Editing a nanobody against a virion structural protein

The target is a virion structural protein, or possibly one domain of it: MANSFKLKTFDGSSTAANTDMTIYTCPASTEATIIGMSIANITTSQITVDVKVENNDGDNIFIIRDAPIPSGGTLIPVGGDQKLVLEASDLVKVQSDTANSADTALSVLEIS

The starting nanobody, numbered sequentially along its chain, is: EVQLVESGGGLVQAGGSLRLSCVASGITIGKRQMAWYRQPPGNERDWVATIDKGKLNYADSVKGRFTVSRDNAKNTLYLQMNSLEPEDTATYYCWDDRDQIWGQGTLVTVSS

This is the structural model for those sequences.
Amino acid sequence: MANSFKLKTFDGSSTAANTDMTIYTCPASTEATIIGMSIANITTSQITVDVKVENNDGDNIFIIRDAPIPSGGTLIPVGGDQKLVLEASDLVKVQSDTANSADTALSVLEIS
Amino acid sequence: EVQLVESGGGLVQAGGSLRLSCVASGITIGKRQMAWYRQPPGNERDWVATIDKGKLNYADSVKGRFTVSRDNAKNTLYLQMNSLEPEDTATYYCWDDRDQIWGQGTLVTVSS
């Protein structure tokens, strides 16, 4: 059993508008704990974001839906005492209504 | 191992057309959200188009001029680019959202 701390990032300049963007795919033979997540609005206008987990069966569960982030603002969907546990092949996804808009960082503990 | 290999780039005059190809191995593109991005000289990578099953999304700057499609039998993603403008000059990248895999890129230069 190996424990590995990882930082996963998604460059907001690559944000596709109105499209789920995968931030993290839990690797095979791995269980992962999301210990923190941030989404920063890098534009000059308010954006609206969704955060979802997709399980291996294709079920999509919103962690955050339609959350506004003002210009210069940051949303913390996972942080503090809340932990989010993923099994192999589970996904964390972010959607923004605005292209080129959402810098995302994810701190993960992987146990394999 | 997932690999994406782009081809079809080149020099073209404004108003012209090009068709880019991205051959995938290690994944089945018909089951994946796939995308095209481009990086203009001296600028950050910018989203162009996304295909997920039957759902297509386009950046406003290319809507009506570019078409994303795929051939599942050849495991190949396409970008048909029509009415090209000098502002479309960029290195174009194929992208697999789930595993966050980039291709090597293919350069498109649009001259006036």

Every structure and binding outcome here is computed, and none is measured.

How would you summarise the effect of Leu56Thr, at a binder CDR2 position with no steady target contact?

Prediction: Enhanced binding. Thr56 makes no steady contact either, but neighbouring Asn57 gains a hydrogen bond to the backbone of target Ala17, so the benefit may be indirect. This becomes the working design.

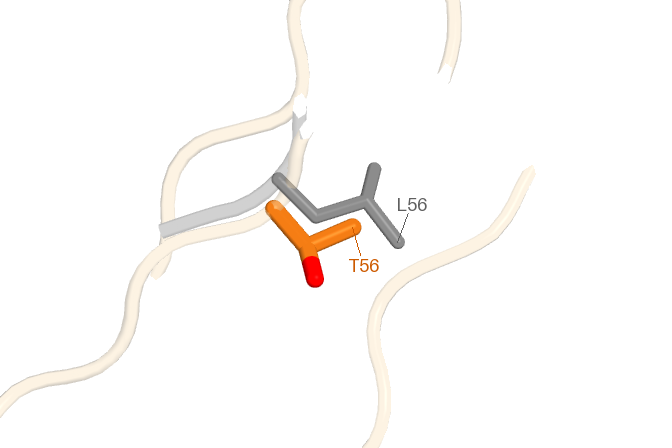
Leu56Thr, with the old side chain gray and the new one orange; target residues, blue in these close-ups, are too distant to appear here. The close-ups each come from a single predicted structure, whose polar contacts are dashed; the description keeps to bonds found in a majority of the models.

What does Asn57Phe do to binding, given that this CDR2 asparagine hydrogen bonds to target Thr19 and the Ala17 backbone?

Prediction: It weakens binding greatly, leaving no reliable pose. Phenylalanine's ring can form neither bond, which probably matters in this version of the interface. The edit is dropped.

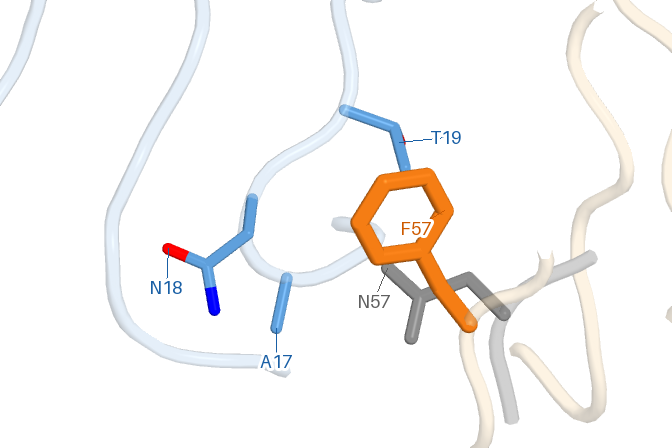
Asn57Phe beside target Ala17, Asn18 and Thr19.

Is Gln100Phe a gain or a loss, where the CDR3 glutamine hydrogen bonds to the backbone of target Thr22 and Ile23?

Prediction: Seemingly a large loss, and Gln100 stays. The complex cannot be modelled with confidence. Exposed backbone on a target strand likely needs a polar partner, which phenylalanine does not supply.

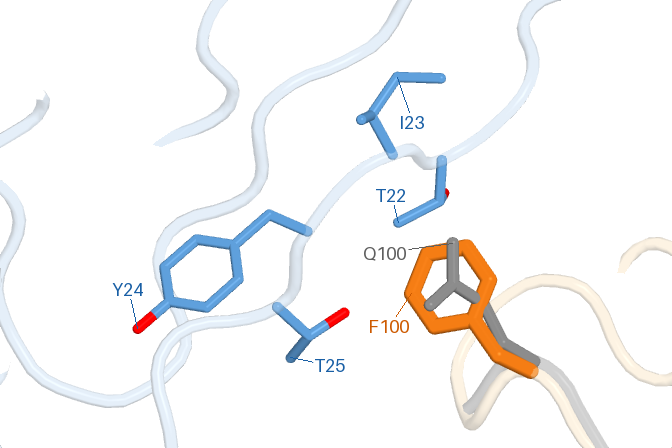
Gln100Phe laid onto the earlier pose, with target Thr22, Ile23, Tyr24 and Thr25.

Will the target be bound less tightly after Thr50Gly, at a CDR2 residue resting against target Thr19?

Prediction: Yes, far less tightly, with no dependable pose. Glycine removes the packing side chain and may also loosen the binder's backbone. Thr50 stays.

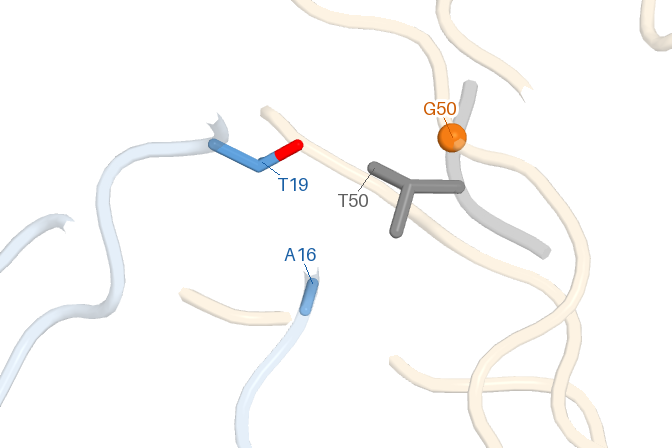
Thr50Gly near target Ala16 and Thr19.

Binder Asp97, in CDR3, lies against target Met21 and Thr22 and hydrogen bonds to both the side chain and backbone of Thr22. If Asp97Leu were the only difference from the working design, would binding remain the same?

Prediction: No, it would decrease sharply. No convincing pose emerges. Leucine is similar in size but nonpolar, suggesting that filling the space is not enough. The edit is dropped.

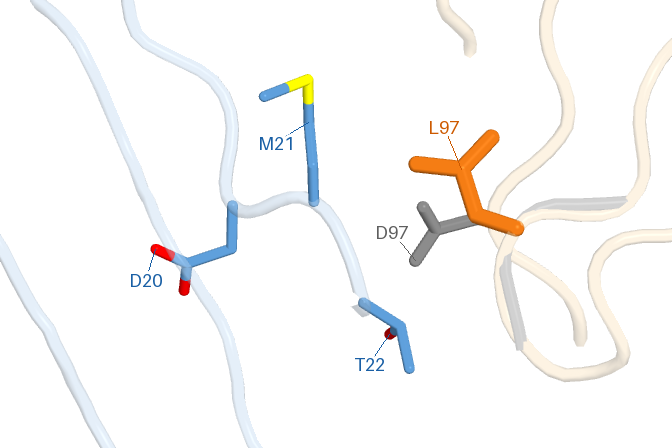
Asp97Leu laid onto the earlier pose, with target Asp20, Met21 and Thr22.

What is the combined consequence of Asp97Tyr and Arg98Met in CDR3, where the aspartate bonds to target Thr22 and the arginine's backbone to target Thr25?

Prediction: Greatly reduced binding, without a trustworthy pose. Losing the aspartate's bonds could be enough, although the two edits cannot be separated here. Neither is kept.

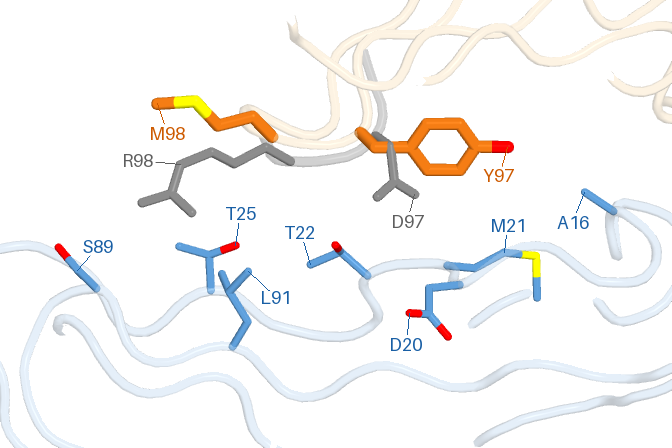
Asp97Tyr and Arg98Met laid onto the earlier pose, with target residues including Met21, Thr22, Thr25 and Leu91.

What do Thr50Val and Gln100His do together, given that Thr50 touches target Thr19 and Gln100 bonds to the target backbone at Thr22 and Ile23?

Prediction: They strengthen binding greatly, and both enter the working design. Val50 still touches Thr19, while His100 keeps the Thr22 bond and adds packing against target Phe10. In the binder's framework, Asp46 and Trp47 gain hydrogen bonds to target Ser14, and Glu44 leaves target Ser13 and the like-charged Asp11. Valine preserves threonine's branched shape and histidine combines a ring with polar atoms, so either or both could be responsible.

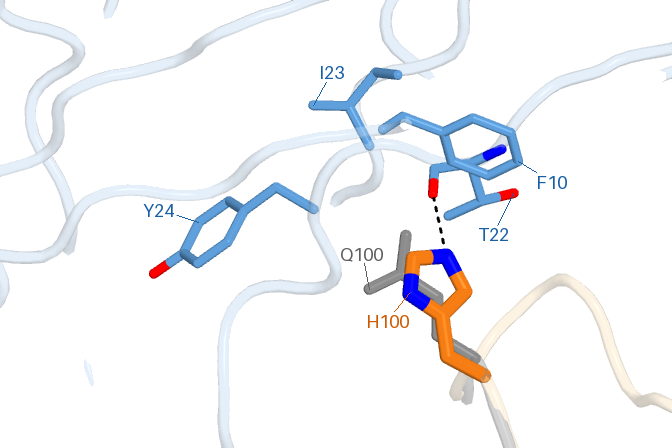
Gln100His with target Phe10, Thr22, Ile23 and Tyr24.

In your view, is Gln33Tyr a gain or a loss, where the CDR1 glutamine hydrogen bonds to the backbone of target Asp20?

Prediction: Seemingly a heavy loss, with no reliable placement of the binder. A rigid, bulky tyrosine probably cannot reproduce glutamine's bond. Gln33 stays.

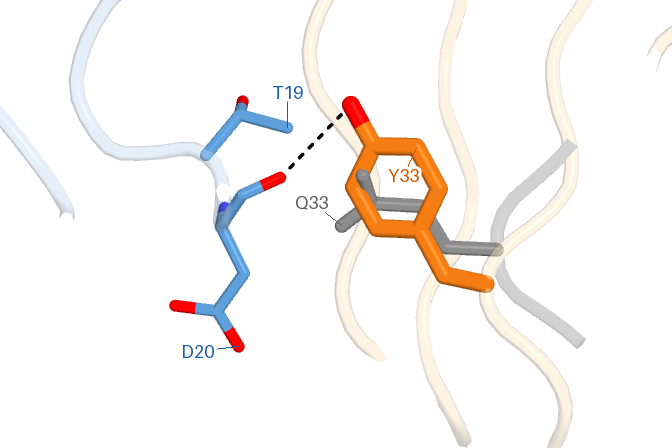
Gln33Tyr near target Thr19 and Asp20.

Will the target be bound less tightly after Asp99Tyr, at a CDR3 residue that only grazes target Thr25?

Prediction: Yes, much less tightly, so the edit is dropped. Tyr99 finds no lasting contact. So small a change in contacts does not explain so large a loss.

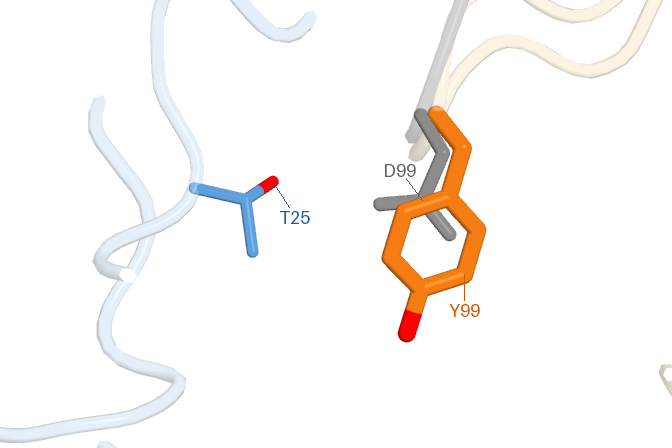
Asp99Tyr beside target Thr25.

Binder Asp52, in CDR2, sits near the similarly negative target Asp20. With Asp52Lys as the only difference, would binding remain the same?

Prediction: No, it would decrease greatly. Lys52 ends up near target Lys93, exchanging one like-charge pairing for another. Binder Asp46 and Trp47 lose their hold on target Ser14, despite new contacts with target Thr19, Met21 and Ala99. The longer side chain may shift the binder. Asp52 stays.

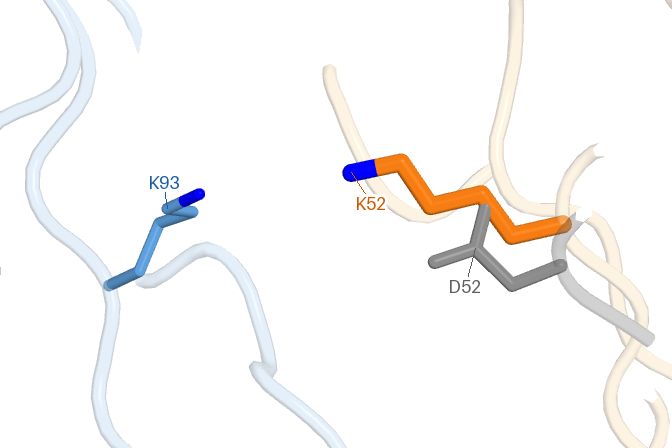
Asp52Lys with target Lys93.

How would you summarise Asp99Ser, which replaces the binder aspartate brushing target Thr25?

Prediction: Reduced binding, though less severely than with tyrosine. Ser99 has no steady contact. Since a small replacement also costs something, bulk alone is unlikely to be the problem. Asp99 stays.

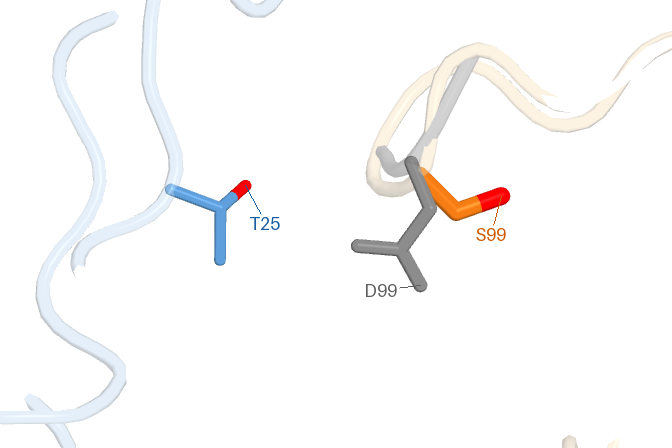
Asp99Ser beside target Thr25.

What do Val50Arg and His100Phe do to binding, where the valine touches target Thr19 and the histidine meets target Phe10 and the Thr22 backbone?

Prediction: They weaken it greatly, and no credible pose remains. Arginine may crowd a compact site, while phenylalanine gives up the hydrogen bond. The blame cannot be divided, and neither edit is kept.

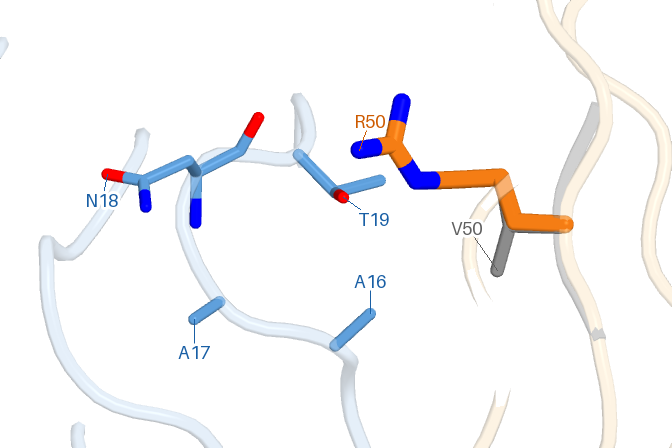
Val50Arg laid onto the earlier pose, with target Ala16, Ala17, Asn18 and Thr19.

Is Asp97Leu a gain or a loss now that Val50 and His100 are present, with the aspartate still engaging target Met21 and Thr22?

Prediction: Seemingly a large loss again, with the pose uncertain. The revised interface apparently cannot make up for the missing bonds to Thr22. Asp97 stays.

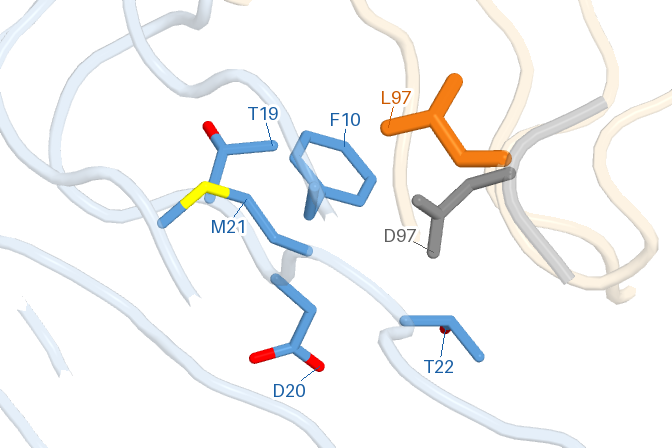
Asp97Leu laid onto the earlier pose, with target residues including Phe10, Met21 and Thr22.

Binder Arg98 lies against target Thr25 and Leu91, and its backbone bonds to Thr25. Will the target be bound less tightly after Arg98Leu?

Prediction: Yes, less tightly. Leu98 keeps the backbone bond and the Leu91 contact but loses the packing on Thr25. Binder Asp46 and Trp47 also trade target Ser14 for target Asn100 and Ala99, and binder Trp95 picks up target Met21. Arginine's longer reach may help seat the binder, and it is retained.

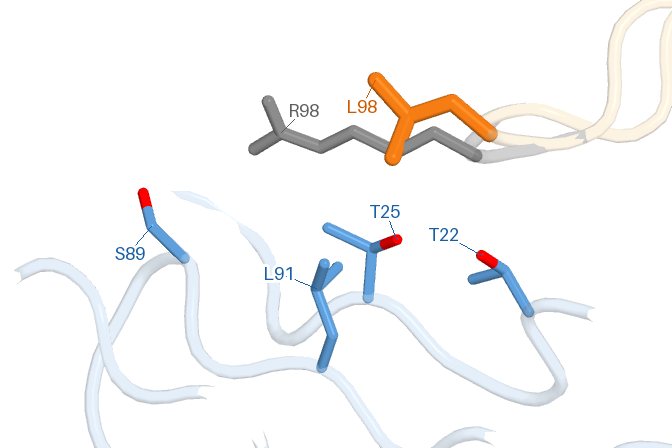
Arg98Leu with target Thr22, Thr25, Ser89 and Leu91.

If Asp99His, at the position skimming target Thr25, were the only difference, would binding remain the same?

Prediction: No, it would decrease. His99 makes no steady contact. Binder Arg98 gains a salt bridge to target Glu54, and the binder's Arg45 backbone bonds to target Ser14, so the contacts do not explain the decline. Asp99 stays, perhaps useful for its charge or for shaping CDR3.

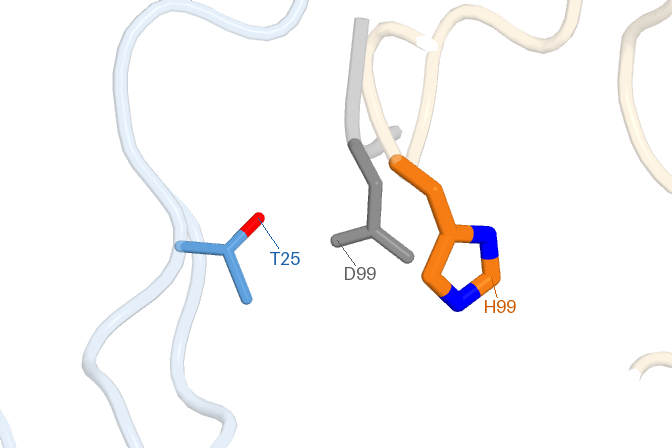
Asp99His beside target Thr25.

What is the consequence of Asp97Gly, which removes the binder side chain that meets target Met21 and Thr22?

Prediction: Sharply reduced binding, with no dependable pose. Both smaller and larger replacements fare badly, pointing to aspartate's hydrogen bonding as the likely requirement. The edit is dropped.

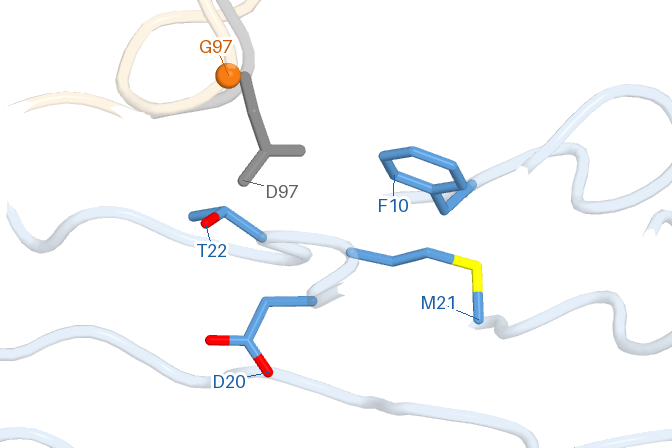
Asp97Gly laid onto the earlier pose, with target Phe10, Asp20, Met21 and Thr22.

What does Asn57Phe do in the present working design, where the asparagine touches target Ala16 and bonds to the Ala17 backbone?

Prediction: It strengthens binding, and is carried forward. Phe57 lies against target Asn18 and Thr19. This edit is very costly before Val50 and His100 arrive, but with them the asparagine no longer bonds to Thr19. There may therefore be less to lose, and a better surface for the ring.

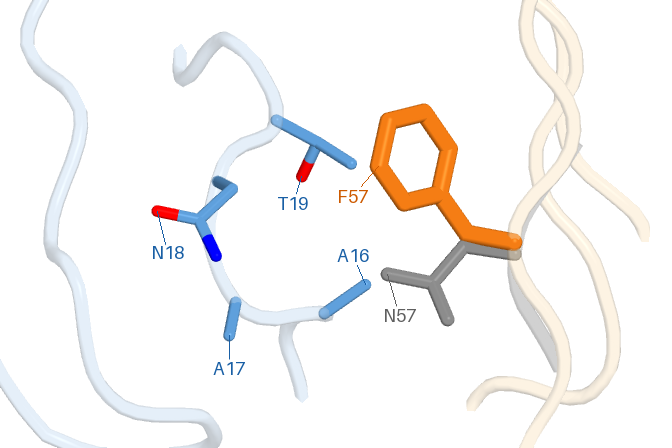
Asn57Phe with target Ala16, Ala17, Asn18 and Thr19.

Would you call Asp52Glu a gain or a loss, given that the binder's aspartate sits near target Asp20?

Prediction: Seemingly a large loss. Glu52 remains near the same negative charge, and binder Gln33 loses its packing against Asp20. As with lysine, extra length may disturb the fit. Asp52 stays.

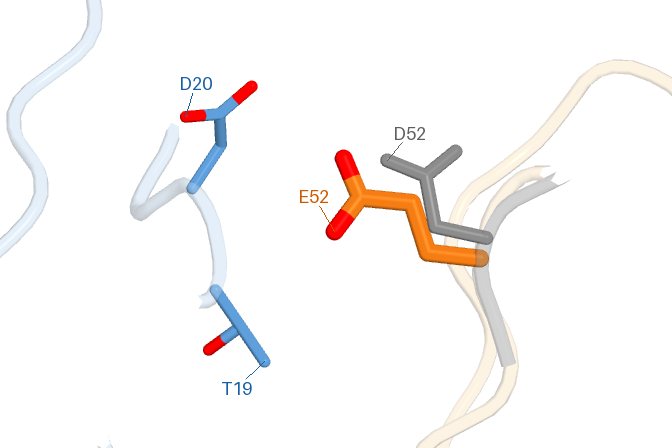
Asp52Glu near target Thr19 and Asp20.

With Phe57 in place and Asp97 still engaging target Met21 and Thr22, will the target be bound less tightly after Asp97Leu?

Prediction: Yes, far less tightly, again without a reliable pose. Packing elsewhere seems no substitute for the bonds to Thr22. The working design is unchanged.

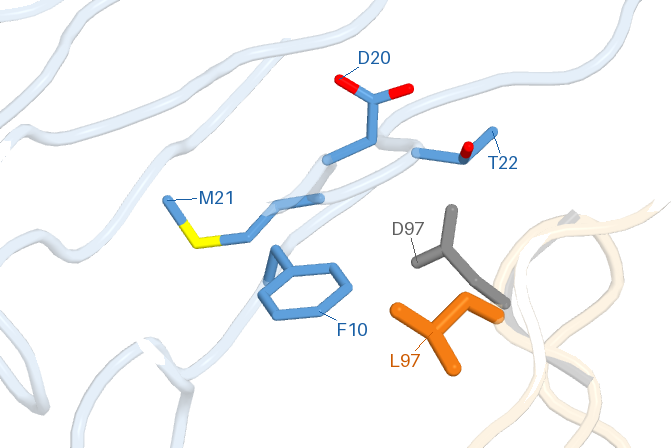
Asp97Leu laid onto the earlier pose, with target Phe10, Asp20, Met21 and Thr22.

The best design overall carries Thr50Val, Leu56Thr, Asn57Phe and Gln100His. It has a confidently modelled interface and is predicted to bind far better than the start.

Its sequence is: EVQLVESGGGLVQAGGSLRLSCVASGITIGKRQMAWYRQPPGNERDWVAVIDKGKTFYADSVKGRFTVSRDNAKNTLYLQMNSLEPEDTATYYCWDDRDHIWGQGTLVTVSS

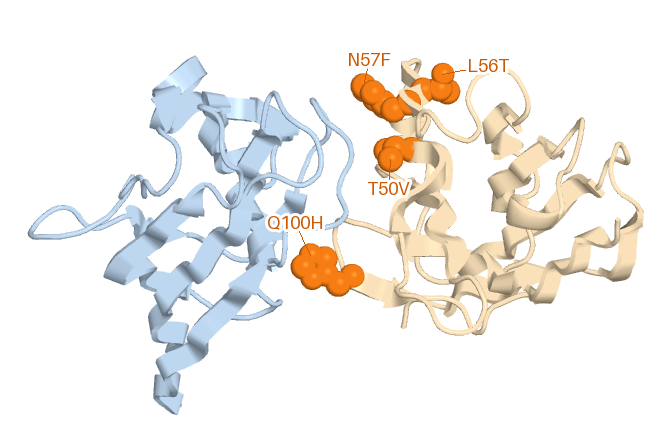
The whole final complex, with the target pale blue, the binder pale orange and the side chains that differ from the start as orange spheres.

What does this target want from a binder?

Along the target's strands, the predictions favor polar partners supported by packing. Binder Asp97 bonds to Thr22, and His100 bonds to the Thr22 backbone while joining binder Trp95 against Phe10. The long binder Arg98 reaches target Thr25 and Leu91.

Along the target loop from Ser14 to Asp20, they favor binder Gln33 for the Asp20 backbone and a compact, branched residue at binder position 50 against Thr19. An aromatic ring at binder position 57 is favored only with Val50 and His100 present. Framework residues Tyr37, Asp46 and Trp47 hold target Ser14 in the model, though none is edited directly. Away from direct contact, threonine is preferred to leucine at binder position 56.

The predictions argue against replacing binder Asp97, putting tyrosine at 33 or phenylalanine at 100, shortening 98 to leucine, or stripping the side chain from 50. They also favor leaving binder Asp52 and Asp99 alone: one sits near a like charge and the other hardly meets the target, yet every replacement tried lowers predicted binding.